# Side-chain changes in a minibinder against tRNA (guanine(37)-N(1))-methyltransferase

Target methyltransferase: MSETQIRIDLVDDANAGELLTLRRAAFVTEAQQYGDPNIPPLTQTLHELREDLARDDVTTIGAWEGHRLVGSVRVEIEGQKATLGRLAVAPDQQGHGIGTQLMWAVLPYLPDETKEIWVFTGKDSLQNLALYQRQGYEEQYDKSAGDLTFTYLRRILGEAQARSAH

Starting minibinder, 87 residues: QNLDGELLNVDAVINLTTGRVRYATMPADADEPGARDTLLLIELSPDQLRELRALRSDDAIEAFMRRVLAEQGLRNIRISFTLREAQ

Here is the predicted structure of the unmutated complex.
Amino acid sequence: MSETQIRIDLVDDANAGELLTLRRAAFVTEAQQYGDPNIPPLTQTLHELREDLARDDVTTIGAWEGHRLVGSVRVEIEGQKATLGRLAVAPDQQGHGIGTQLMWAVLPYLPDETKEIWVFTGKDSLQNLALYQRQGYEEQYDKSAGDLTFTYLRRILGEAQARSAH
Amino acid sequence: QNLDGELLNVDAVINLTTGRVRYATMPADADEPGARDTLLLIELSPDQLRELRALRSDDAIEAFMRRVLAEQGLRNIRISFTLREAQ
């Protein structure tokens, strides 16, 4: 049996179909929790997803087990702020730390000038809130969109520590 | 830090234009709390960058990166890397 390692890399247009499938599967639980089958990850078309992958201010990172895309996270940059979204882990792979690894793996992809990372989740998503707080994110405010309320959390970044290479 | 006993996941982004390698580490147990948010930077020497750009396989690039990271004290690692051409 070959060793299974989670590999982190960019998601590009060639991966768009699999990313759509992953997001549709991963966000069903959230839609059921909110009672809303029309949350954006479940309504985004393939064409819209490809357009989003192509945005200059968006970086989409994936986690692979072998050739299978099993996780992904979206990073949107605005000035010195990065916002993570669409954190998805395949339902059969949840509970194995892939979400946590993705949140750490975004750090090297951020522009040098980035000073803060933002996340958000439903106000009642207690597992996600606890996960983010363990990663150094602090609650800042809630924001409502229709009948849904999201809690926004922020993590302040320190400067990258330079090291010499030989 | 010397981490010979603890297995780390290392996720790196390598800029082939500038020779900057940005990387983050975490324990292989991804649920472990208290991981430092240390974003680390290695600037490859011109000779190292030239060597890296001549490599033609993921295995060769991994071996190169393991040598670079070993110089930083990181030897017991699972490495993932992404190559980029833009700043």

The site on the target combines a strand from Arg7 to Leu10, a helix bearing Gln101, Trp104, Ala105, Leu107, Pro108 and Tyr109, and a following loop with Asp112. All structures and binding outcomes are computed, not measured. Each variant is built on and compared with the best design so far, called the template.

## p.Ser80Glu

Binder Ser80, on strand 4, lies against target Arg7 and Ile8 and hydrogen-bonds to the backbone of Ile6 and Ile8. If glutamate replaces it, the template is predicted to be the far better binder, so serine stays. The variant cannot be placed reliably on the target, perhaps because a long, charged side chain fits poorly so close to the backbone.

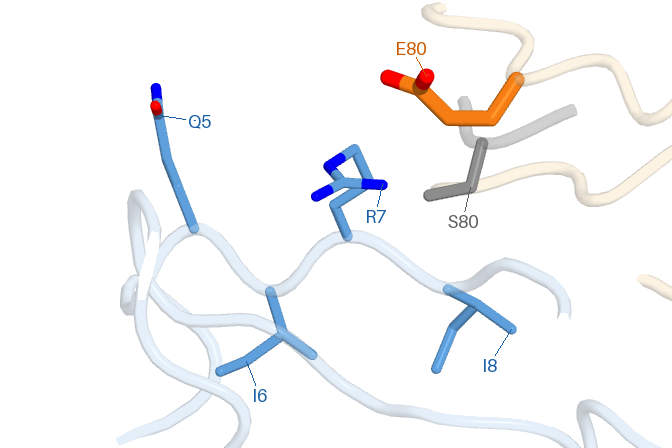
p.Ser80Glu beside target Ile6, Arg7 and Ile8, with the old side chain gray, the new one orange and target residues blue. Only one of the repeated predictions is pictured each time, with dashes for its possible hydrogen bonds; the text goes by what most predictions agree on, which may be fewer bonds.

## p.Asp37Pro

Binder Asp37, in a loop, forms a salt bridge with target Arg155. Introducing proline is predicted to raise binding, and this variant becomes the template. Pro37 rests on target Trp104 and Leu107, while its backbone hydrogen-bonds to Arg155. Covering these nonpolar side chains probably outweighs the lost charge pair.

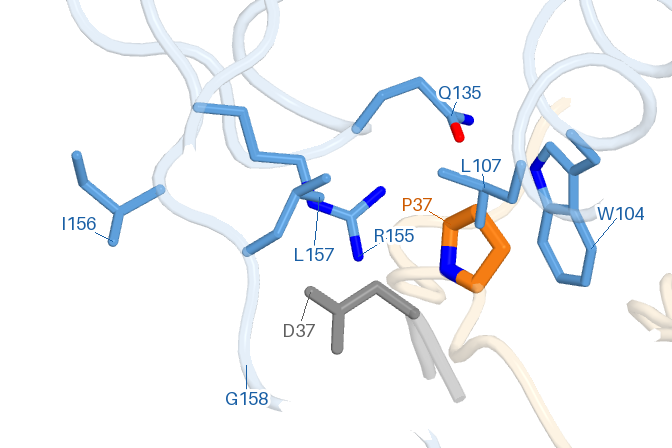
p.Asp37Pro with target Trp104, Leu107 and Arg155.

## p.Ala35Phe

Binder Ala35, in the same loop, touches target Trp104. In the modelled complex, the phenylalanine variant binds about as favorably as the template and is not kept. The larger ring still meets only Trp104, which may be why it adds little.

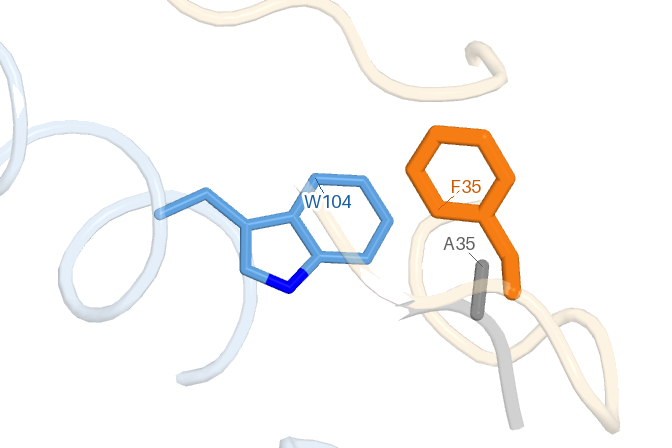
p.Ala35Phe with target Trp104.

## p.Asp11Val

Binder Asp11, on strand 1, sits against target Ile8 and Ala105. The valine variant's predicted affinity is far higher than the template's, and the change is carried forward. Val11 keeps both neighbors and adds target Trp104 and Pro108, while binder Asn9 and Ala24 also reach Trp104. The likely gain comes from replacing a charge in a hydrophobic patch with a nonpolar residue well suited to strands.

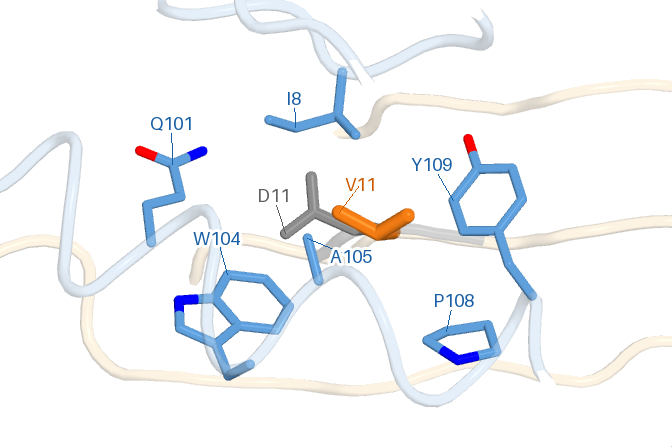
p.Asp11Val with target Ile8, Trp104, Ala105 and Pro108.

## p.Arg22Ile

Binder Arg22, on strand 2, forms a salt bridge with target Asp112, leans on Pro108 and hydrogen-bonds to the backbone of Leu107, Pro108 and Leu110. With isoleucine here, computed binding stays about level, and the template stands. Ile22 retains only the Pro108 contact. The lost polar bonds may barely repay the cost of displacing water.

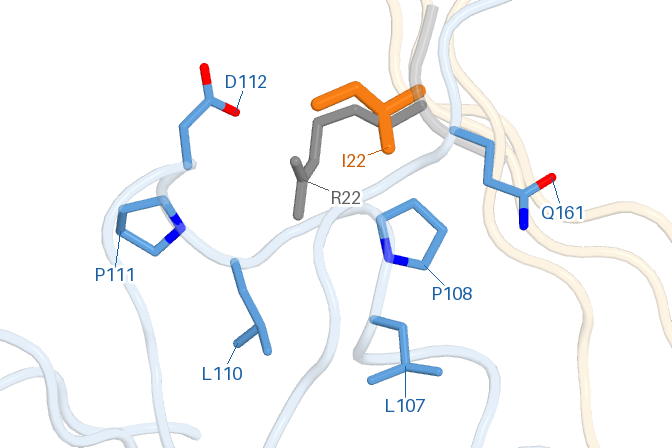
p.Arg22Ile with target Leu107, Pro108, Leu110 and Asp112.

## p.Asp47Glu

Binder Asp47, on helix 1, has no lasting contact with the target. The modelled interaction is essentially unaffected by glutamate, and Asp47 is retained. Glu47 also stays clear of the target, consistent with a conservative change outside the interface.

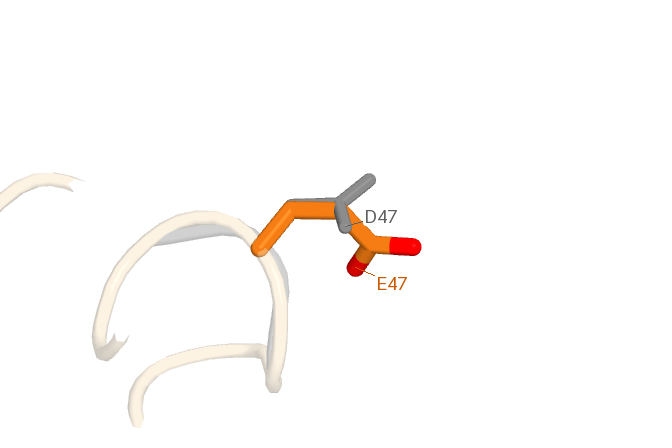
p.Asp47Glu, with no target residue near enough to draw.

## p.Ser80Gln

In the template, binder Ser80 touches target Arg7 and Ile8 and hydrogen-bonds to the Ile8 backbone. If glutamine takes its place, the template is expected to remain the better binder, and the change is dropped. Gln80 keeps these contacts and also bonds to the target Ile6 backbone, but binder Val11 loses target Pro108. As with glutamate, extra length may disturb the fit, though less severely without the charge.

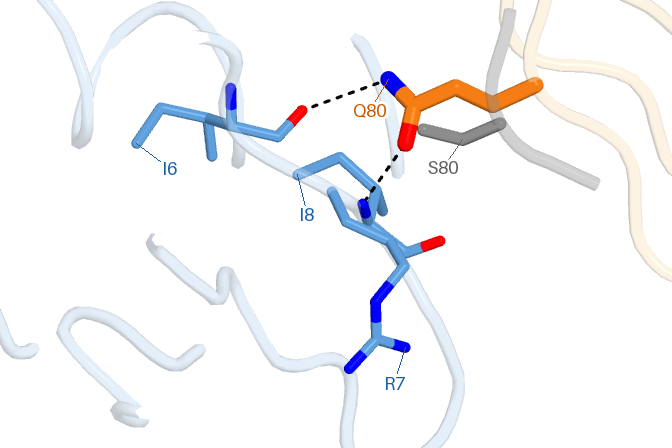
p.Ser80Gln with target Ile6, Arg7 and Ile8.

## p.Ala30Glu

Binder Ala30, in a loop, contacts target Thr100. Introducing glutamate raises predicted binding, giving a new template. Glu30 stays against Thr100 and hydrogen-bonds to target Trp104. The indole NH is a suitable donor for a carboxylate, so this bond plausibly explains the gain.

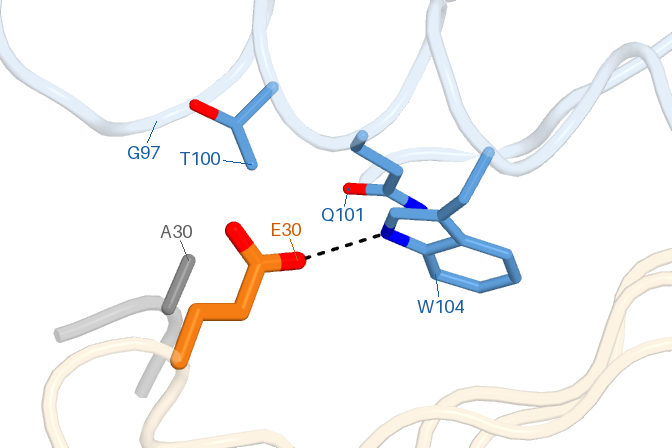
p.Ala30Glu with target Thr100 and Trp104.

## p.Val13Tyr/p.Leu41Tyr/p.Gln72Asn

Binder Val13, on strand 1, covers target Pro108 and Tyr109. Binder Leu41, on strand 3, touches target Ala162 and pairs backbones with Gln161 and Arg163, while binder Gln72, on helix 2, bonds to the target Ser164 backbone. In the modelled complex, the variant with two tyrosines and an asparagine binds less favorably than the template and is set aside.

The earlier contacts persist, with Tyr41 also lying against target Ala160 and Gln161, and Asn72 reaching target Arg163. The contacts therefore do not explain the decline, and no single change can be blamed.

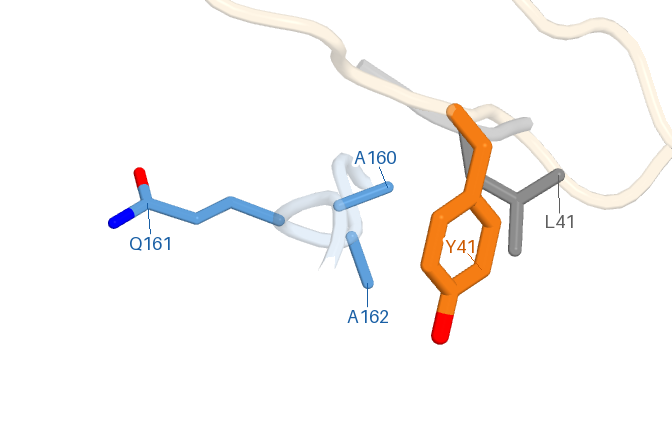
p.Leu41Tyr with target Ala160, Gln161 and Ala162.

## p.Thr82Tyr

Binder Thr82, on strand 4, hydrogen-bonds to target Asp9 and Tyr109 and nestles against Leu10 and Tyr109. The tyrosine variant's computed affinity is lower than the template's, so threonine stays. Tyr82 still touches Leu10 and Tyr109 but loses the hydrogen bonds, probably because its hydroxyl sits too far from the binder backbone to meet the same partners.

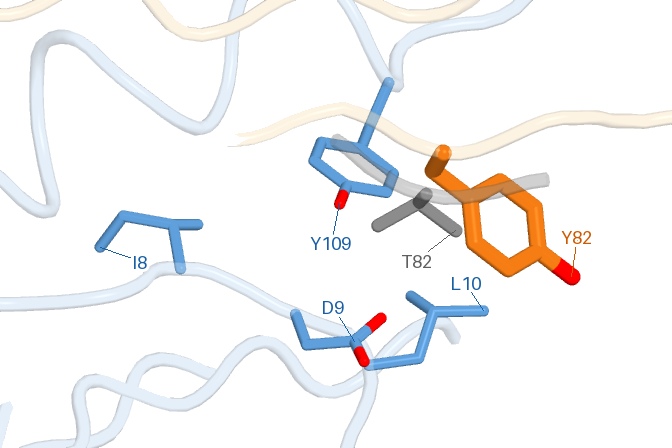
p.Thr82Tyr with target Asp9, Leu10 and Tyr109.

## p.Met26Trp/p.Glu30Pro/p.Ile42Leu

Binder Met26, on strand 2, rests on target Trp104. Binder Glu30 contacts target Thr100 and Trp104, and binder Ile42, on strand 3, only grazes target Arg163. When they become tryptophan, proline and leucine, predicted binding goes up, and all three changes enter the template.

Trp26 hydrogen-bonds to target Gln101 and spreads over Gln101, Trp104 and Ala105, while binder Val11 gives up the latter two. Pro30 meets target Gly97, Gln101 and Trp104, and Leu42 makes no stable contact. Better coverage of the target helix by the two rings is a plausible cause, although no change is tested alone.

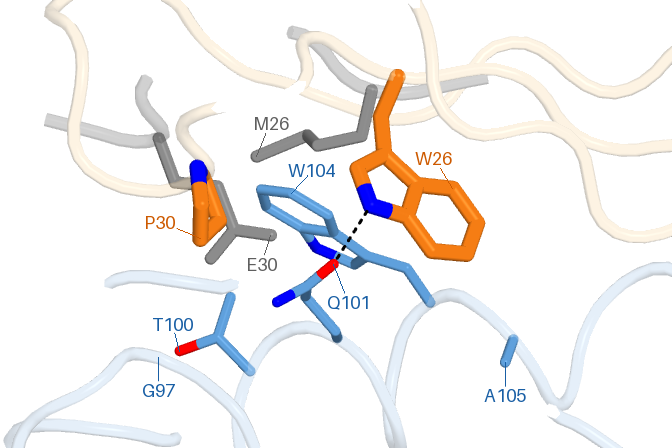
p.Met26Trp/p.Glu30Pro with target Gly97, Gln101, Trp104 and Ala105.

## p.Trp26Met/p.Pro30Gly/p.Leu39Tyr

Binder Trp26 and Pro30 share target Gln101 and Trp104, and binder Leu39, on strand 3, lies on target Leu107 and Pro108. With methionine, glycine and tyrosine in their places, the modelled interaction suffers greatly, and the template is retained.

Met26 reaches only target Trp104, Gly30 merely brushes target Thr100, and Tyr39 adds target Ala160 to leucine's contacts. Reduced helix coverage and a more flexible loop could explain the loss, but the bulkier Tyr39 may also contribute.

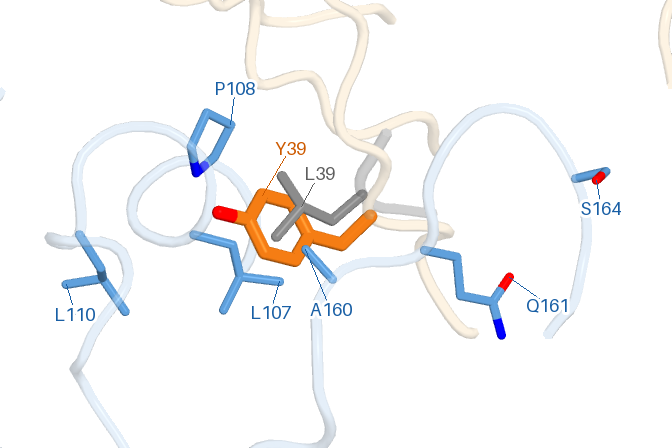
p.Leu39Tyr with target Leu107, Pro108 and Ala160.

## p.Leu41Ser

In the current template, binder Leu41 has no persistent target contact. If serine replaces it, the variant is predicted to roughly match the template, and it is not adopted. Ser41 pairs its backbone with target Gln161 and Arg163, and binder Leu40 meets Gln161. These contacts near the target's C-terminus appear to add little.

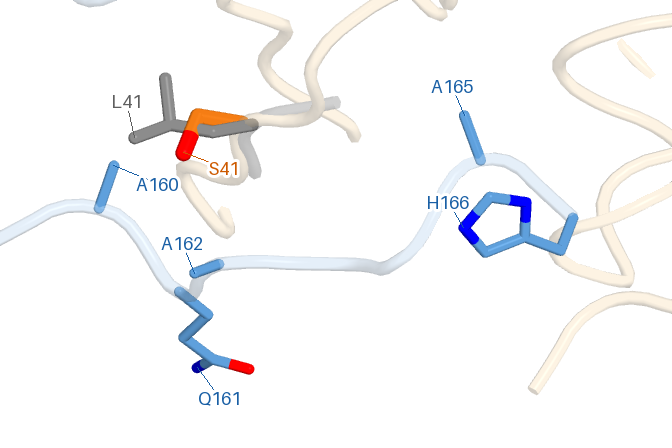
p.Leu41Ser with target Ala160, Gln161 and Ala162.

## p.Val13Leu/p.Trp26Ala/p.Thr82Tyr

Binder Val13 contacts target Pro108 and Tyr109; binder Trp26 covers target Gln101, Trp104 and Ala105; and binder Thr82 bonds to target Asp9 and Tyr109. Introducing leucine, alanine and tyrosine lowers predicted binding sharply, leaving the template in place. No dependable bound arrangement emerges, so new contacts cannot be assigned. Tyr82 is already unfavorable alone in an earlier template, and removing the Trp26 ring may compound this; the share of Leu13 is unknown.

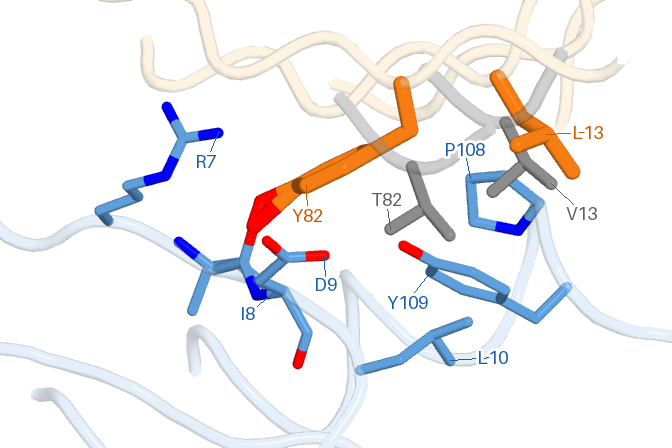
p.Val13Leu/p.Thr82Tyr with target Asp9, Leu10, Pro108 and Tyr109.

## p.Arg78Gln

Binder Arg78, on strand 4, lies against target Gln5. In the modelled complex, the glutamine variant binds about as favorably as the template, which keeps arginine. Gln78 makes the same contact, suggesting that the positive charge matters little here.

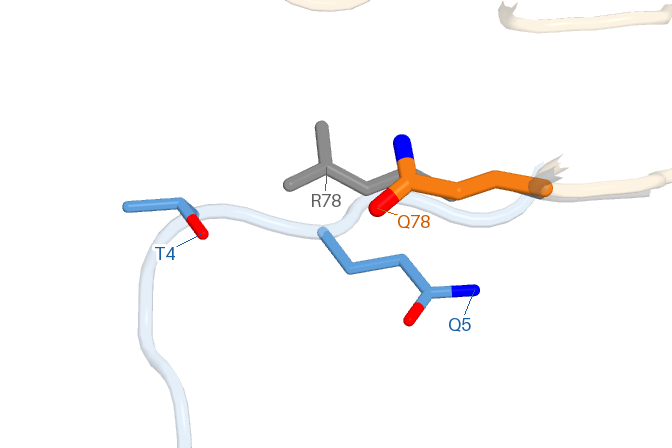
p.Arg78Gln with target Thr4 and Gln5.

## The final design and what the predictions favor

The best design overall is p.Asp11Val/p.Met26Trp/p.Ala30Pro/p.Asp37Pro/p.Ile42Leu relative to the start. It is predicted to bind far better than the starting minibinder, with a confidently modelled interface.

Final sequence: QNLDGELLNVVAVINLTTGRVRYATWPADPDEPGARPTLLLLELSPDQLRELRALRSDDAIEAFMRRVLAEQGLRNIRISFTLREAQ

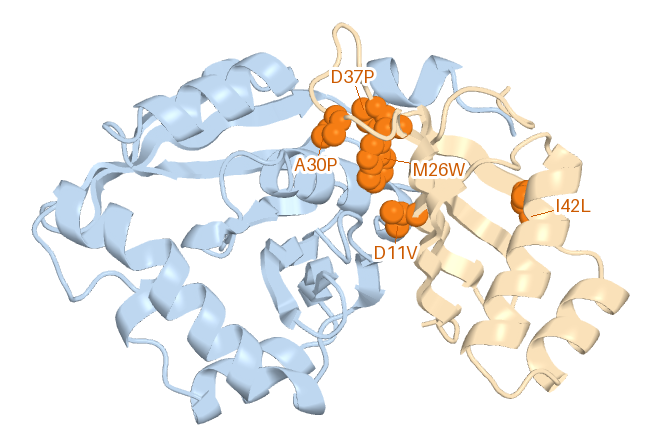
The final complex, with the target pale blue, the binder pale orange and side chains that differ from the start as orange spheres.

The predictions favor nonpolar coverage of the target helix and neighboring Ile8. The clearest evidence is for valine rather than aspartate at binder position 11, and for proline at 37 against target Trp104 and Leu107. Tryptophan at 26 and proline at 30 extend this coverage, though their support comes only from combined changes. Binder Val13, Ala24 and Leu39 complete the nonpolar surface around target Pro108.

Along the target strand, the predictions favor short hydroxyl side chains: binder Ser80 for the target Ile8 backbone, and binder Thr82 for target Asp9 and Tyr109. Binder Arg20 and Arg22 pair with target Asp112, although position 22 tolerates isoleucine. The single changes at 35, 41, 47 and 78 make little computed difference. The choices to avoid are aspartate at 11, long polar side chains at 80, tyrosine at 82 and, more tentatively, smaller residues in place of the rings at 26 and 30.